# Mutating a nanobody against a GIY-YIG nuclease family protein

The target is a GIY-YIG nuclease family protein from Bradyrhizobium barranii.

Target sequence: MSADWSRRFLPPVREHRQLYVIQDPGSGFLKIGKAFDPEGRLSQFQTGTPHQLTIVHTHCCEDDAEAPALEPMVHRILAEHRVRGEWFNVTLDQAKAAIAQARAQLFR

Starting nanobody (the binder), numbered sequentially along the chain: QVQLQESGGGLVQAGGSLRLSCAASGSISSIRLMTWYRQAPGKQREWVATMNGVGETFYASSVEGRFTLSRDNAKNTVYLQMNSLKPEDTAVYYCNLKTRRGSYWGQGTQVTVSS

This is the structural model for those sequences.
Amino acid sequence: MSADWSRRFLPPVREHRQLYVIQDPGSGFLKIGKAFDPEGRLSQFQTGTPHQLTIVHTHCCEDDAEAPALEPMVHRILAEHRVRGEWFNVTLDQAKAAIAQARAQLFR
Amino acid sequence: QVQLQESGGGLVQAGGSLRLSCAASGSISSIRLMTWYRQAPGKQREWVATMNGVGETFYASSVEGRFTLSRDNAKNTVYLQMNSLKPEDTAVYYCNLKTRRGSYWGQGTQVTVSS
Repeated sequence: MSADWSRRFLPPVREHRQLYVIQDPGSGFLKIGKAFDPEGRLSQFQTGTPHQLTIVHTHCCEDDAEAPALEPMVHRILAEHRVRGEWFNVTLDQAKAAIAQARAQLFR
Repeated sequence: QVQLQESGGGLVQAGGSLRLSCAASGSISSIRLMTWYRQAPGKQREWVATMNGVGETFYASSVEGRFTLSRDNAKNTVYLQMNSLKPEDTAVYYCNLKTRRGSYWGQGTQVTVSS
């Protein structure tokens, strides 16, 4: 008998998720990711570097699917500028433009 | 109101396939997004795949290449074809429909992949 775990899960009525843009001050590179709490996420990354990382931008998503779908779309748009993983050699304006482009495509 | 009914879940061996269906009924307005999520016990809900209003599809990296979304507009039904299933795909799969008027959830369908 499988546990009836599906009856204990209550899907969120509304869940705000954010895309964040974090800057490494040493290189100037931008990390683009998603989180429920960008500050909490930053604290996790901060333990791995002596450089004080900063959140330079957040995009507050309006739909439950937006952040999870947008993140990989943004990464694809910026792929030629990828340094490593989720880090990109782009300006903040380029990152913002990529987010806007990805969102426009998602909600076509 | 809109009601969603997921179906097609079950028990399958690793490497196998399942096709999930999400059938919508009721007063359906313009569809913005159709999304599949999944949730395993003790874990947070995980996004799986989304189809937008024009039929473009987007997938989580963990399922890309193995899962395929499709849609039958006449039946107001979205399908998730799941191939090359792995034990880590075991979860309750939920369908979400986002329309101009609101967001609607199904009750979920269990997928269990044995090794």

Every structure and outcome here is a computational prediction, and binding has not been measured.

## 1. Positions 32, 50, 52 and 54

This variant changes the binder's arginine 32 to isoleucine, threonine 50 to methionine, asparagine 52 to valine and valine 54 to glycine. The result is a large predicted loss. Originally, Arg32 rests on target Phe107, Thr50 grazes the surface, Asn52 hydrogen-bonds to the backbone of target Gln105 and Leu106, and Val54 meets target Arg108. The variant has no reliable placement, and no single mutation can be blamed.

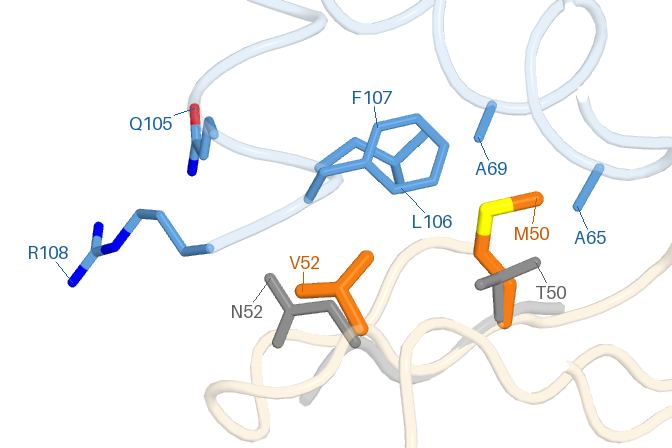
Threonine 50 to methionine and asparagine 52 to valine, overlaid on the earlier pose near target Ala65 and Leu106, with old side chains gray, new ones orange and target residues blue. These views use one predicted model apiece and draw its polar contacts as dashes; the text follows the consensus of the predictions, so the two can differ.

## 2. Position 52

Mutating binder asparagine 52 to tryptophan, in the CDR2 loop, is predicted to be very harmful. Asparagine's small amide reaches the backbone of target Gln105 and Leu106, at the end of a helix. A bulky indole probably cannot reproduce that geometry, and the complex becomes uncertain.

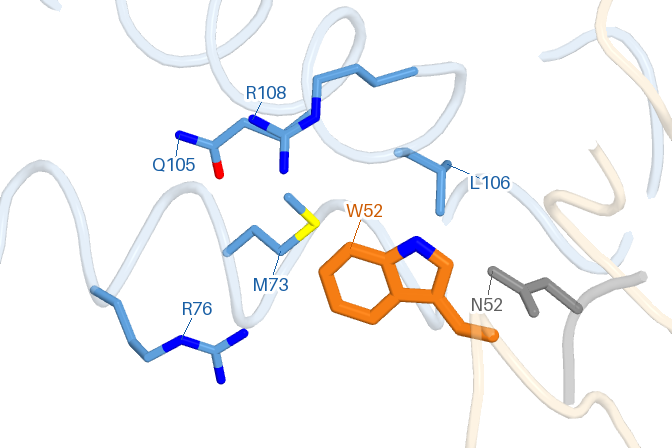
Asparagine 52 to tryptophan, with target Gln105, Leu106 and Arg108.

## 3. Position 52

Changing binder asparagine 52 to valine is also computed to be highly unfavorable, with no dependable pose. Valine is close to asparagine in size, but its side chain cannot hydrogen-bond, suggesting that the target backbone needs a polar partner. This mutation alone could account for the outcome of variant 1.

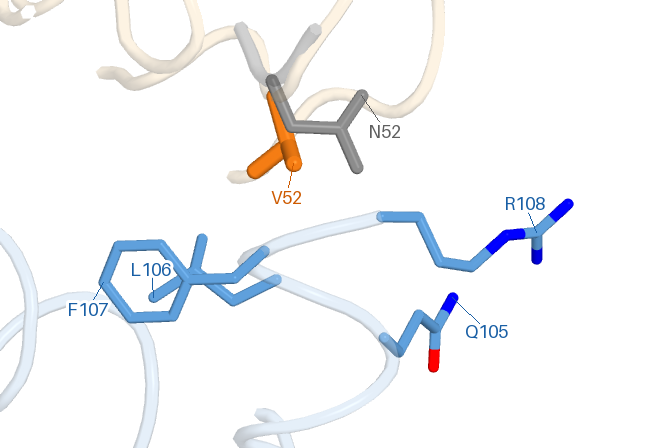
Asparagine 52 to valine, overlaid on the earlier pose beside target Gln105 and Leu106.

## 4. Position 52

Binder asparagine 52 to tyrosine is expected to reduce affinity sharply, again leaving the placement uncertain. Tyrosine can hydrogen-bond, but its hydroxyl lies beyond a long, rigid ring. The site seems to need a polar group at asparagine's reach.

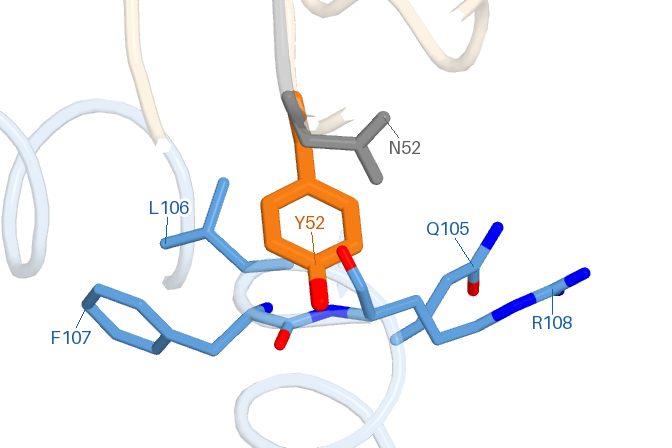
Asparagine 52 to tyrosine, overlaid on the earlier pose beside target Gln105 and Leu106.

## 5. Position 54

Binder valine 54 to methionine, in CDR2, is predicted to be harmless. Both side chains lie against target Arg108. The pose shifts, and binder Asn52 and Glu56 add hydrogen bonds to the target's Arg108 backbone and Gln105, respectively, without a net benefit. The starting design stays ahead by default.

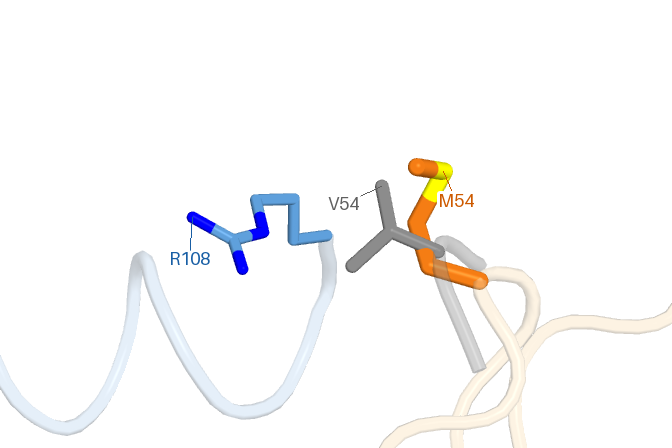
Valine 54 to methionine, with target Arg108.

## 6. Positions 33, 50, 53 and 58

Here the binder takes leucine 33 to aspartate, threonine 50 to phenylalanine, glycine 53 to tyrosine and phenylalanine 58 to leucine. Together they are predicted to weaken binding greatly. Leu33 normally covers target Leu106 and Phe107, and Phe58 touches target Met73 and Leu106. Charge on this oily patch may be costly, as may rings where Thr50 and Gly53 only skim the target, but no trustworthy pose emerges to check either idea.

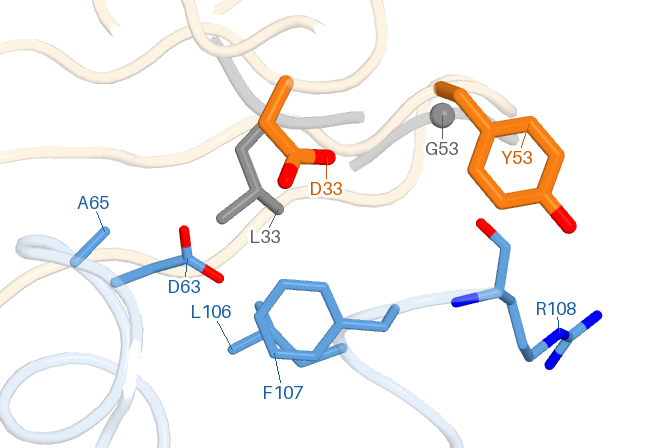
Leucine 33 to aspartate and glycine 53 to tyrosine, overlaid on the earlier pose near target Leu106, Phe107 and Arg108.

## 7. Position 35

Binder threonine 35 to leucine, in CDR1, is computed to be unfavorable. Threonine sits against target Ala65, whereas the larger leucine hardly reaches it. Leucine's shape presumably fits less well, and a new backbone hydrogen bond between binder Gly53 and target Arg108 does not compensate.

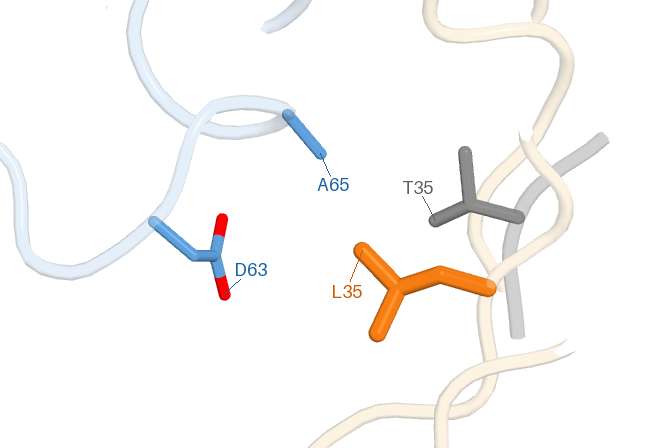
Threonine 35 to leucine, with target Asp63 and Ala65.

## 8. Position 32

Changing binder arginine 32 to lysine, in CDR1, leaves predicted binding about the same. Arginine leans on target Phe107 but lies near the like-charged target Arg103. In the shifted pose, lysine makes no lasting contact, so lost packing and relieved repulsion may cancel. Arg32 stays.

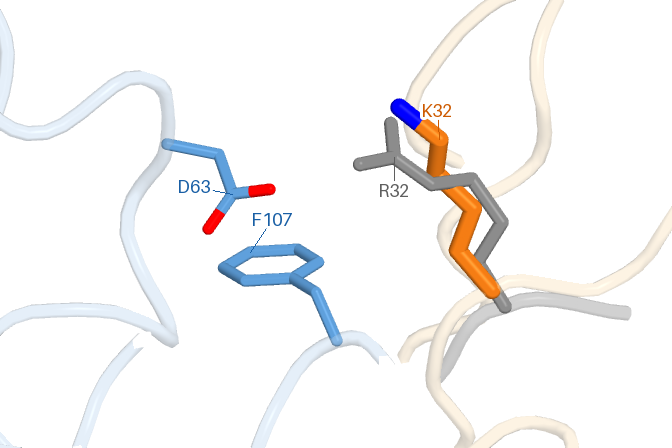
Arginine 32 to lysine, with target Asp63 and Phe107.

## 9. Position 58

Binder phenylalanine 58 to glutamate, in CDR2, gives a large predicted loss. The ring lies on target Met73 and Leu106, both nonpolar. A carboxylate there would likely shed water without finding a good partner, and the variant has no convincing docked position.

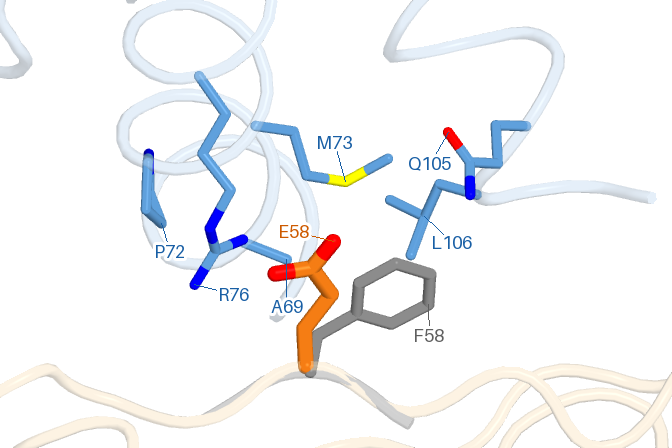
Phenylalanine 58 to glutamate, overlaid on the earlier pose near target Met73 and Leu106.

## 10. Positions 52, 54, 58 and 98

This variant combines binder asparagine 52 to threonine, valine 54 to glutamate, phenylalanine 58 to tyrosine and lysine 98 to histidine. It is predicted to be very harmful. The mutations put at risk Asn52's backbone hydrogen bonds, the packing of Val54 and Phe58, and Lys98's salt bridge to target Asp63. The pose is unresolved. Losing Asn52 is a plausible cause, though it is not isolated here.

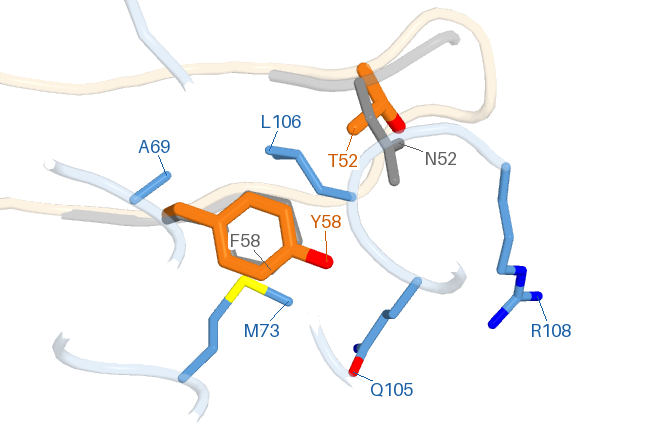
Phenylalanine 58 to tyrosine and asparagine 52 to threonine, overlaid on the earlier pose near target Met73, Gln105 and Leu106.

## 11. Position 58

Binder phenylalanine 58 to valine is predicted to strengthen binding. The pose shifts, and the side chain trades target Met73 and Leu106 for Ala69 and Pro72. Unlike glutamate, valine keeps the contact nonpolar, although the contacts do not show why it surpasses phenylalanine. This becomes the best design so far.

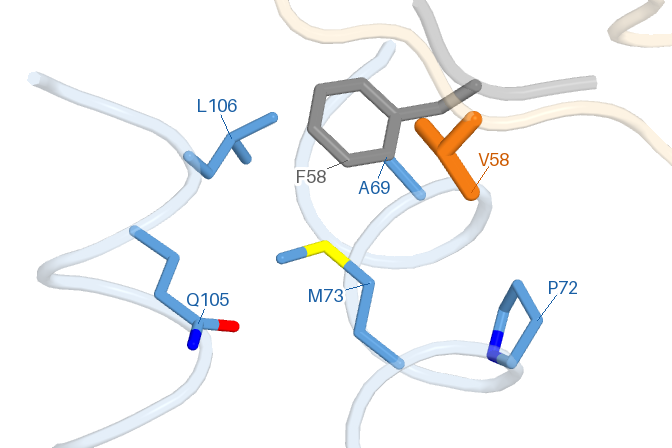
Phenylalanine 58 to valine, with target Ala69, Pro72, Met73 and Leu106.

## 12. Position 53

With Val58 in place, binder glycine 53 to lysine is computed to be neutral. Both residues only brush target Arg108, so this CDR2 position appears to have room for a long, flexible chain. The mutation is not kept.

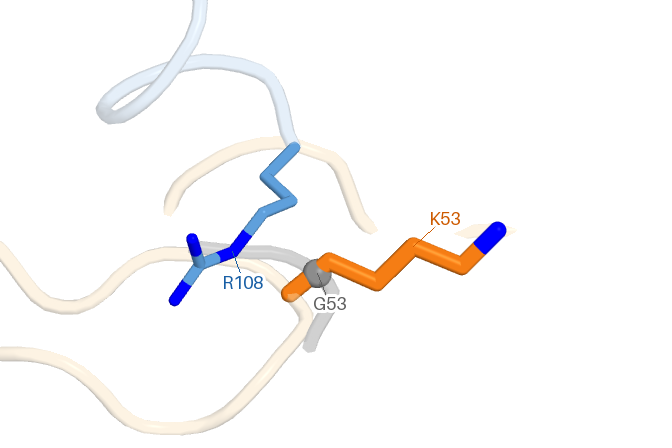
Glycine 53 to lysine, with target Arg108.

## 13. Positions 33, 50, 98 and 103

The binder now receives leucine 33 to valine, threonine 50 to isoleucine, lysine 98 to asparagine and serine 103 to glycine. The combination is expected to reduce affinity substantially. It shortens Leu33, which covers target Leu106 and Phe107, and Lys98, which meets target Asp63. Thr50 and Ser103 have little or no contact to lose. Reduced packing is a possible cause, but the pose is too uncertain to say.

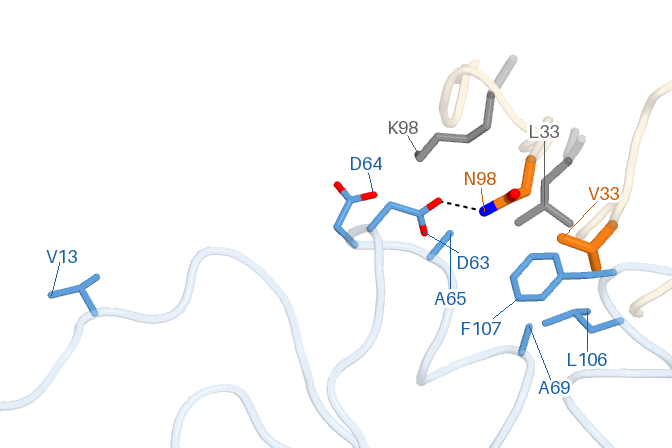
Leucine 33 to valine and lysine 98 to asparagine, with target Asp63, Leu106 and Phe107.

## 14. Position 54

Binder valine 54 to alanine is predicted to be harmless. Alanine still touches target Arg108 and adds a backbone-to-backbone hydrogen bond with it, while binder Val58 reaches target Met73. As with methionine, side-chain size seems to matter little here. Val54 remains.

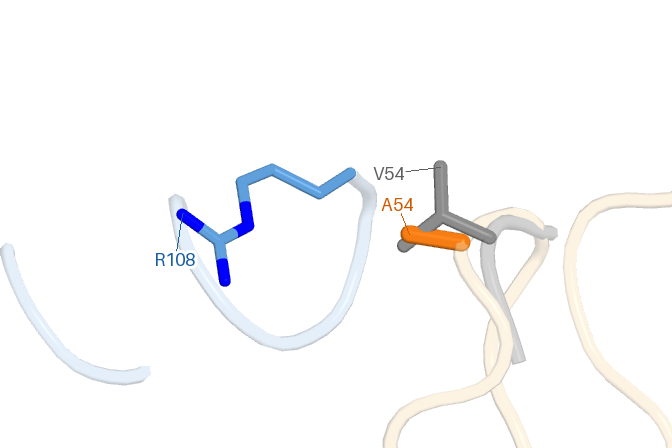
Valine 54 to alanine, with target Arg108.

## 15. Position 98

Mutating binder lysine 98 to phenylalanine, in CDR3, yields a predicted gain. In the best design so far, lysine rests against target Asp63. The ring spreads across target Glu62, Asp63 and Phe107, and this broader packing apparently outweighs the loss of a salt bridge between binder Glu64 and target Arg76. Phe98 is carried forward alongside Val58.

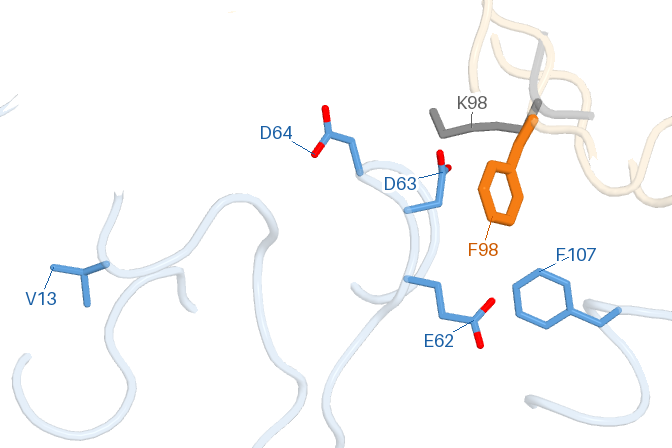
Lysine 98 to phenylalanine, with target Glu62, Asp63 and Phe107.

## 16. Positions 53, 56, 58 and 98

This variant introduces binder glycine 53 to lysine, glutamate 56 to aspartate, valine 58 to phenylalanine and phenylalanine 98 to arginine. It is computed to be highly unfavorable.

In a shifted pose, Arg98 forms salt bridges with target Glu62, Asp63 and Glu66, but approaches the positive target Arg103, and binder Arg32 loses its bridge to Glu62. Lys53 lacks glycine's backbone hydrogen bond to target Arg108, Asp56 keeps the salt bridge to that residue, and Phe58 returns to target Met73 and Leu106. Added salt bridges evidently do not guarantee a better design.

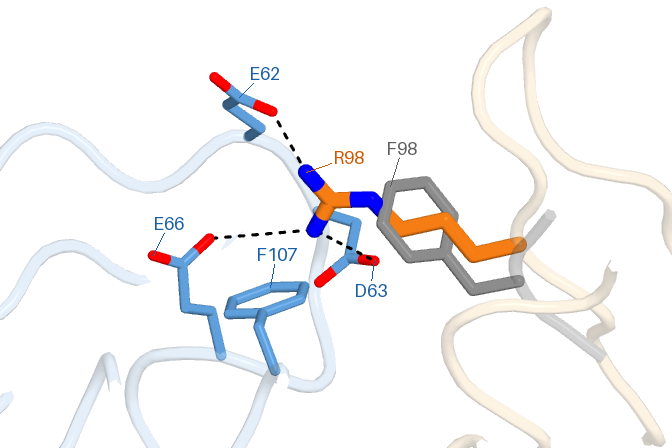
Phenylalanine 98 to arginine, with target Glu62, Asp63, Glu66 and Phe107.

## 17. Positions 30, 53, 56 and 58

Binder serine 30 to glycine joins glycine 53 to lysine, glutamate 56 to aspartate and valine 58 to phenylalanine. The set is expected to enhance affinity, and becomes the best design so far.

Lys53 replaces a backbone hydrogen bond with packing against target Arg108, and Asp56 preserves the salt bridge there. Phe58 leaves target Ala69 and Pro72 for Met73, Gln105 and Leu106, while binder Asn52 regains its bond to the Leu106 backbone. Position 30 stays out of contact.

No single mutation earns the credit. Variant 16 differs only in having Ser30 and Arg98, which points to Arg98 as its likely problem.

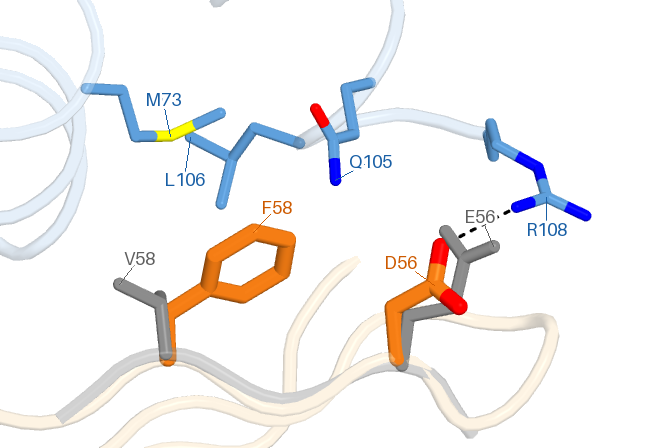
Valine 58 to phenylalanine and glutamate 56 to aspartate, with the old binder overlaid on the new pose near target Met73, Leu106 and Arg108.

## 18. Positions 52, 53, 54 and 98

Binder asparagine 52 to histidine, lysine 53 to arginine, valine 54 to glycine and phenylalanine 98 to arginine are tried together. The predicted loss is large, and no credible pose remains. Besides altering residues that rest on target Arg108, the variant removes both Asn52's amide and Phe98's ring, either of which might explain the result.

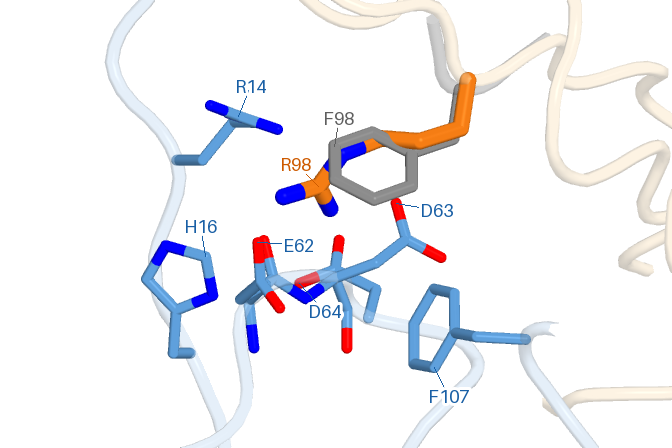
Phenylalanine 98 to arginine, overlaid on the earlier pose near target Glu62, Asp63 and Phe107.

## 19. Position 98

Binder phenylalanine 98 to serine is predicted to weaken binding. Serine hydrogen-bonds to target Asp63 but gives up the ring's packing. The pose shifts, breaking binder Arg45's salt bridge to target Asp64 and loosening other contacts, although binder Glu64 regains target Arg76. This supports the value of broad packing at position 98, and Phe98 stays.

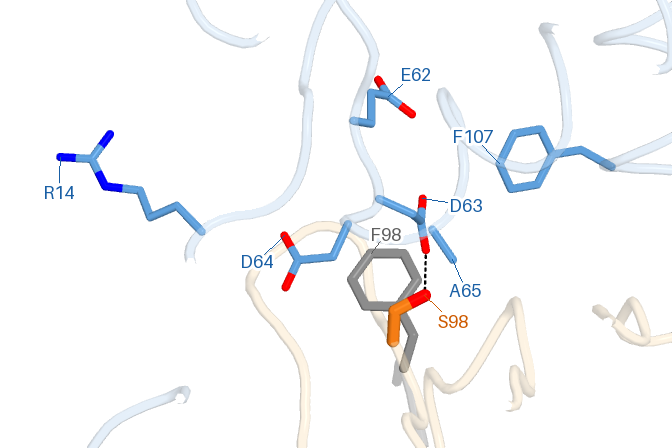
Phenylalanine 98 to serine, with target Glu62, Asp63 and Phe107.

## The final design

Variant 17 is the best overall, with a confidently modelled interface and a large predicted gain over the start. It carries serine 30 to glycine, glycine 53 to lysine, glutamate 56 to aspartate and lysine 98 to phenylalanine, with position 58 back to phenylalanine.

Final sequence: QVQLQESGGGLVQAGGSLRLSCAASGSISGIRLMTWYRQAPGKQREWVATMNKVGDTFYASSVEGRFTLSRDNAKNTVYLQMNSLKPEDTAVYYCNLFTRRGSYWGQGTQVTVSS

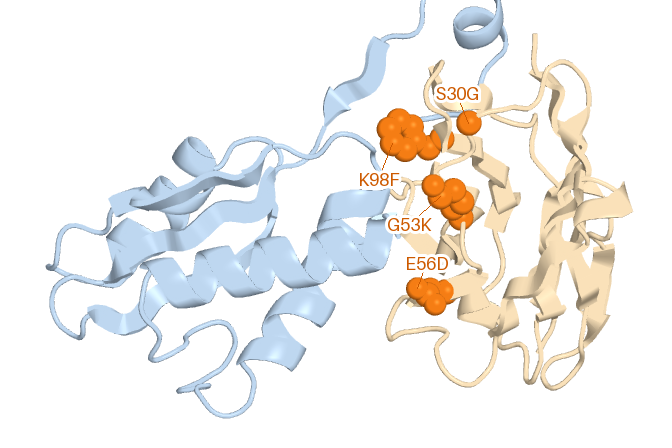
The final complex, with the target pale blue, the binder pale orange and side chains that differ from the start as orange spheres.

## What this target wants from a binder

The predictions favor asparagine at binder position 52, bonded to the backbone of target Gln105 and Leu106. They also favor nonpolar packing around it: binder Leu33 on target Leu106 and Phe107, phenylalanine or valine at 58 depending on context, and phenylalanine at 98 across target Glu62, Asp63 and Phe107.

Compact binder Thr35 suits target Ala65. Binder Tyr37 and Trp47 also meet that helix, and Arg45 pairs with target Asp64, though these framework residues are untested. Near target Arg108, the favored designs keep an acid at binder 56, while 53 and 54 accept varied sizes.

The predictions argue against replacing binder Asn52, or placing glutamate at 58, leucine at 35 or serine at 98. Arginine at 98 is also suspect, despite the acidic target loop beside it.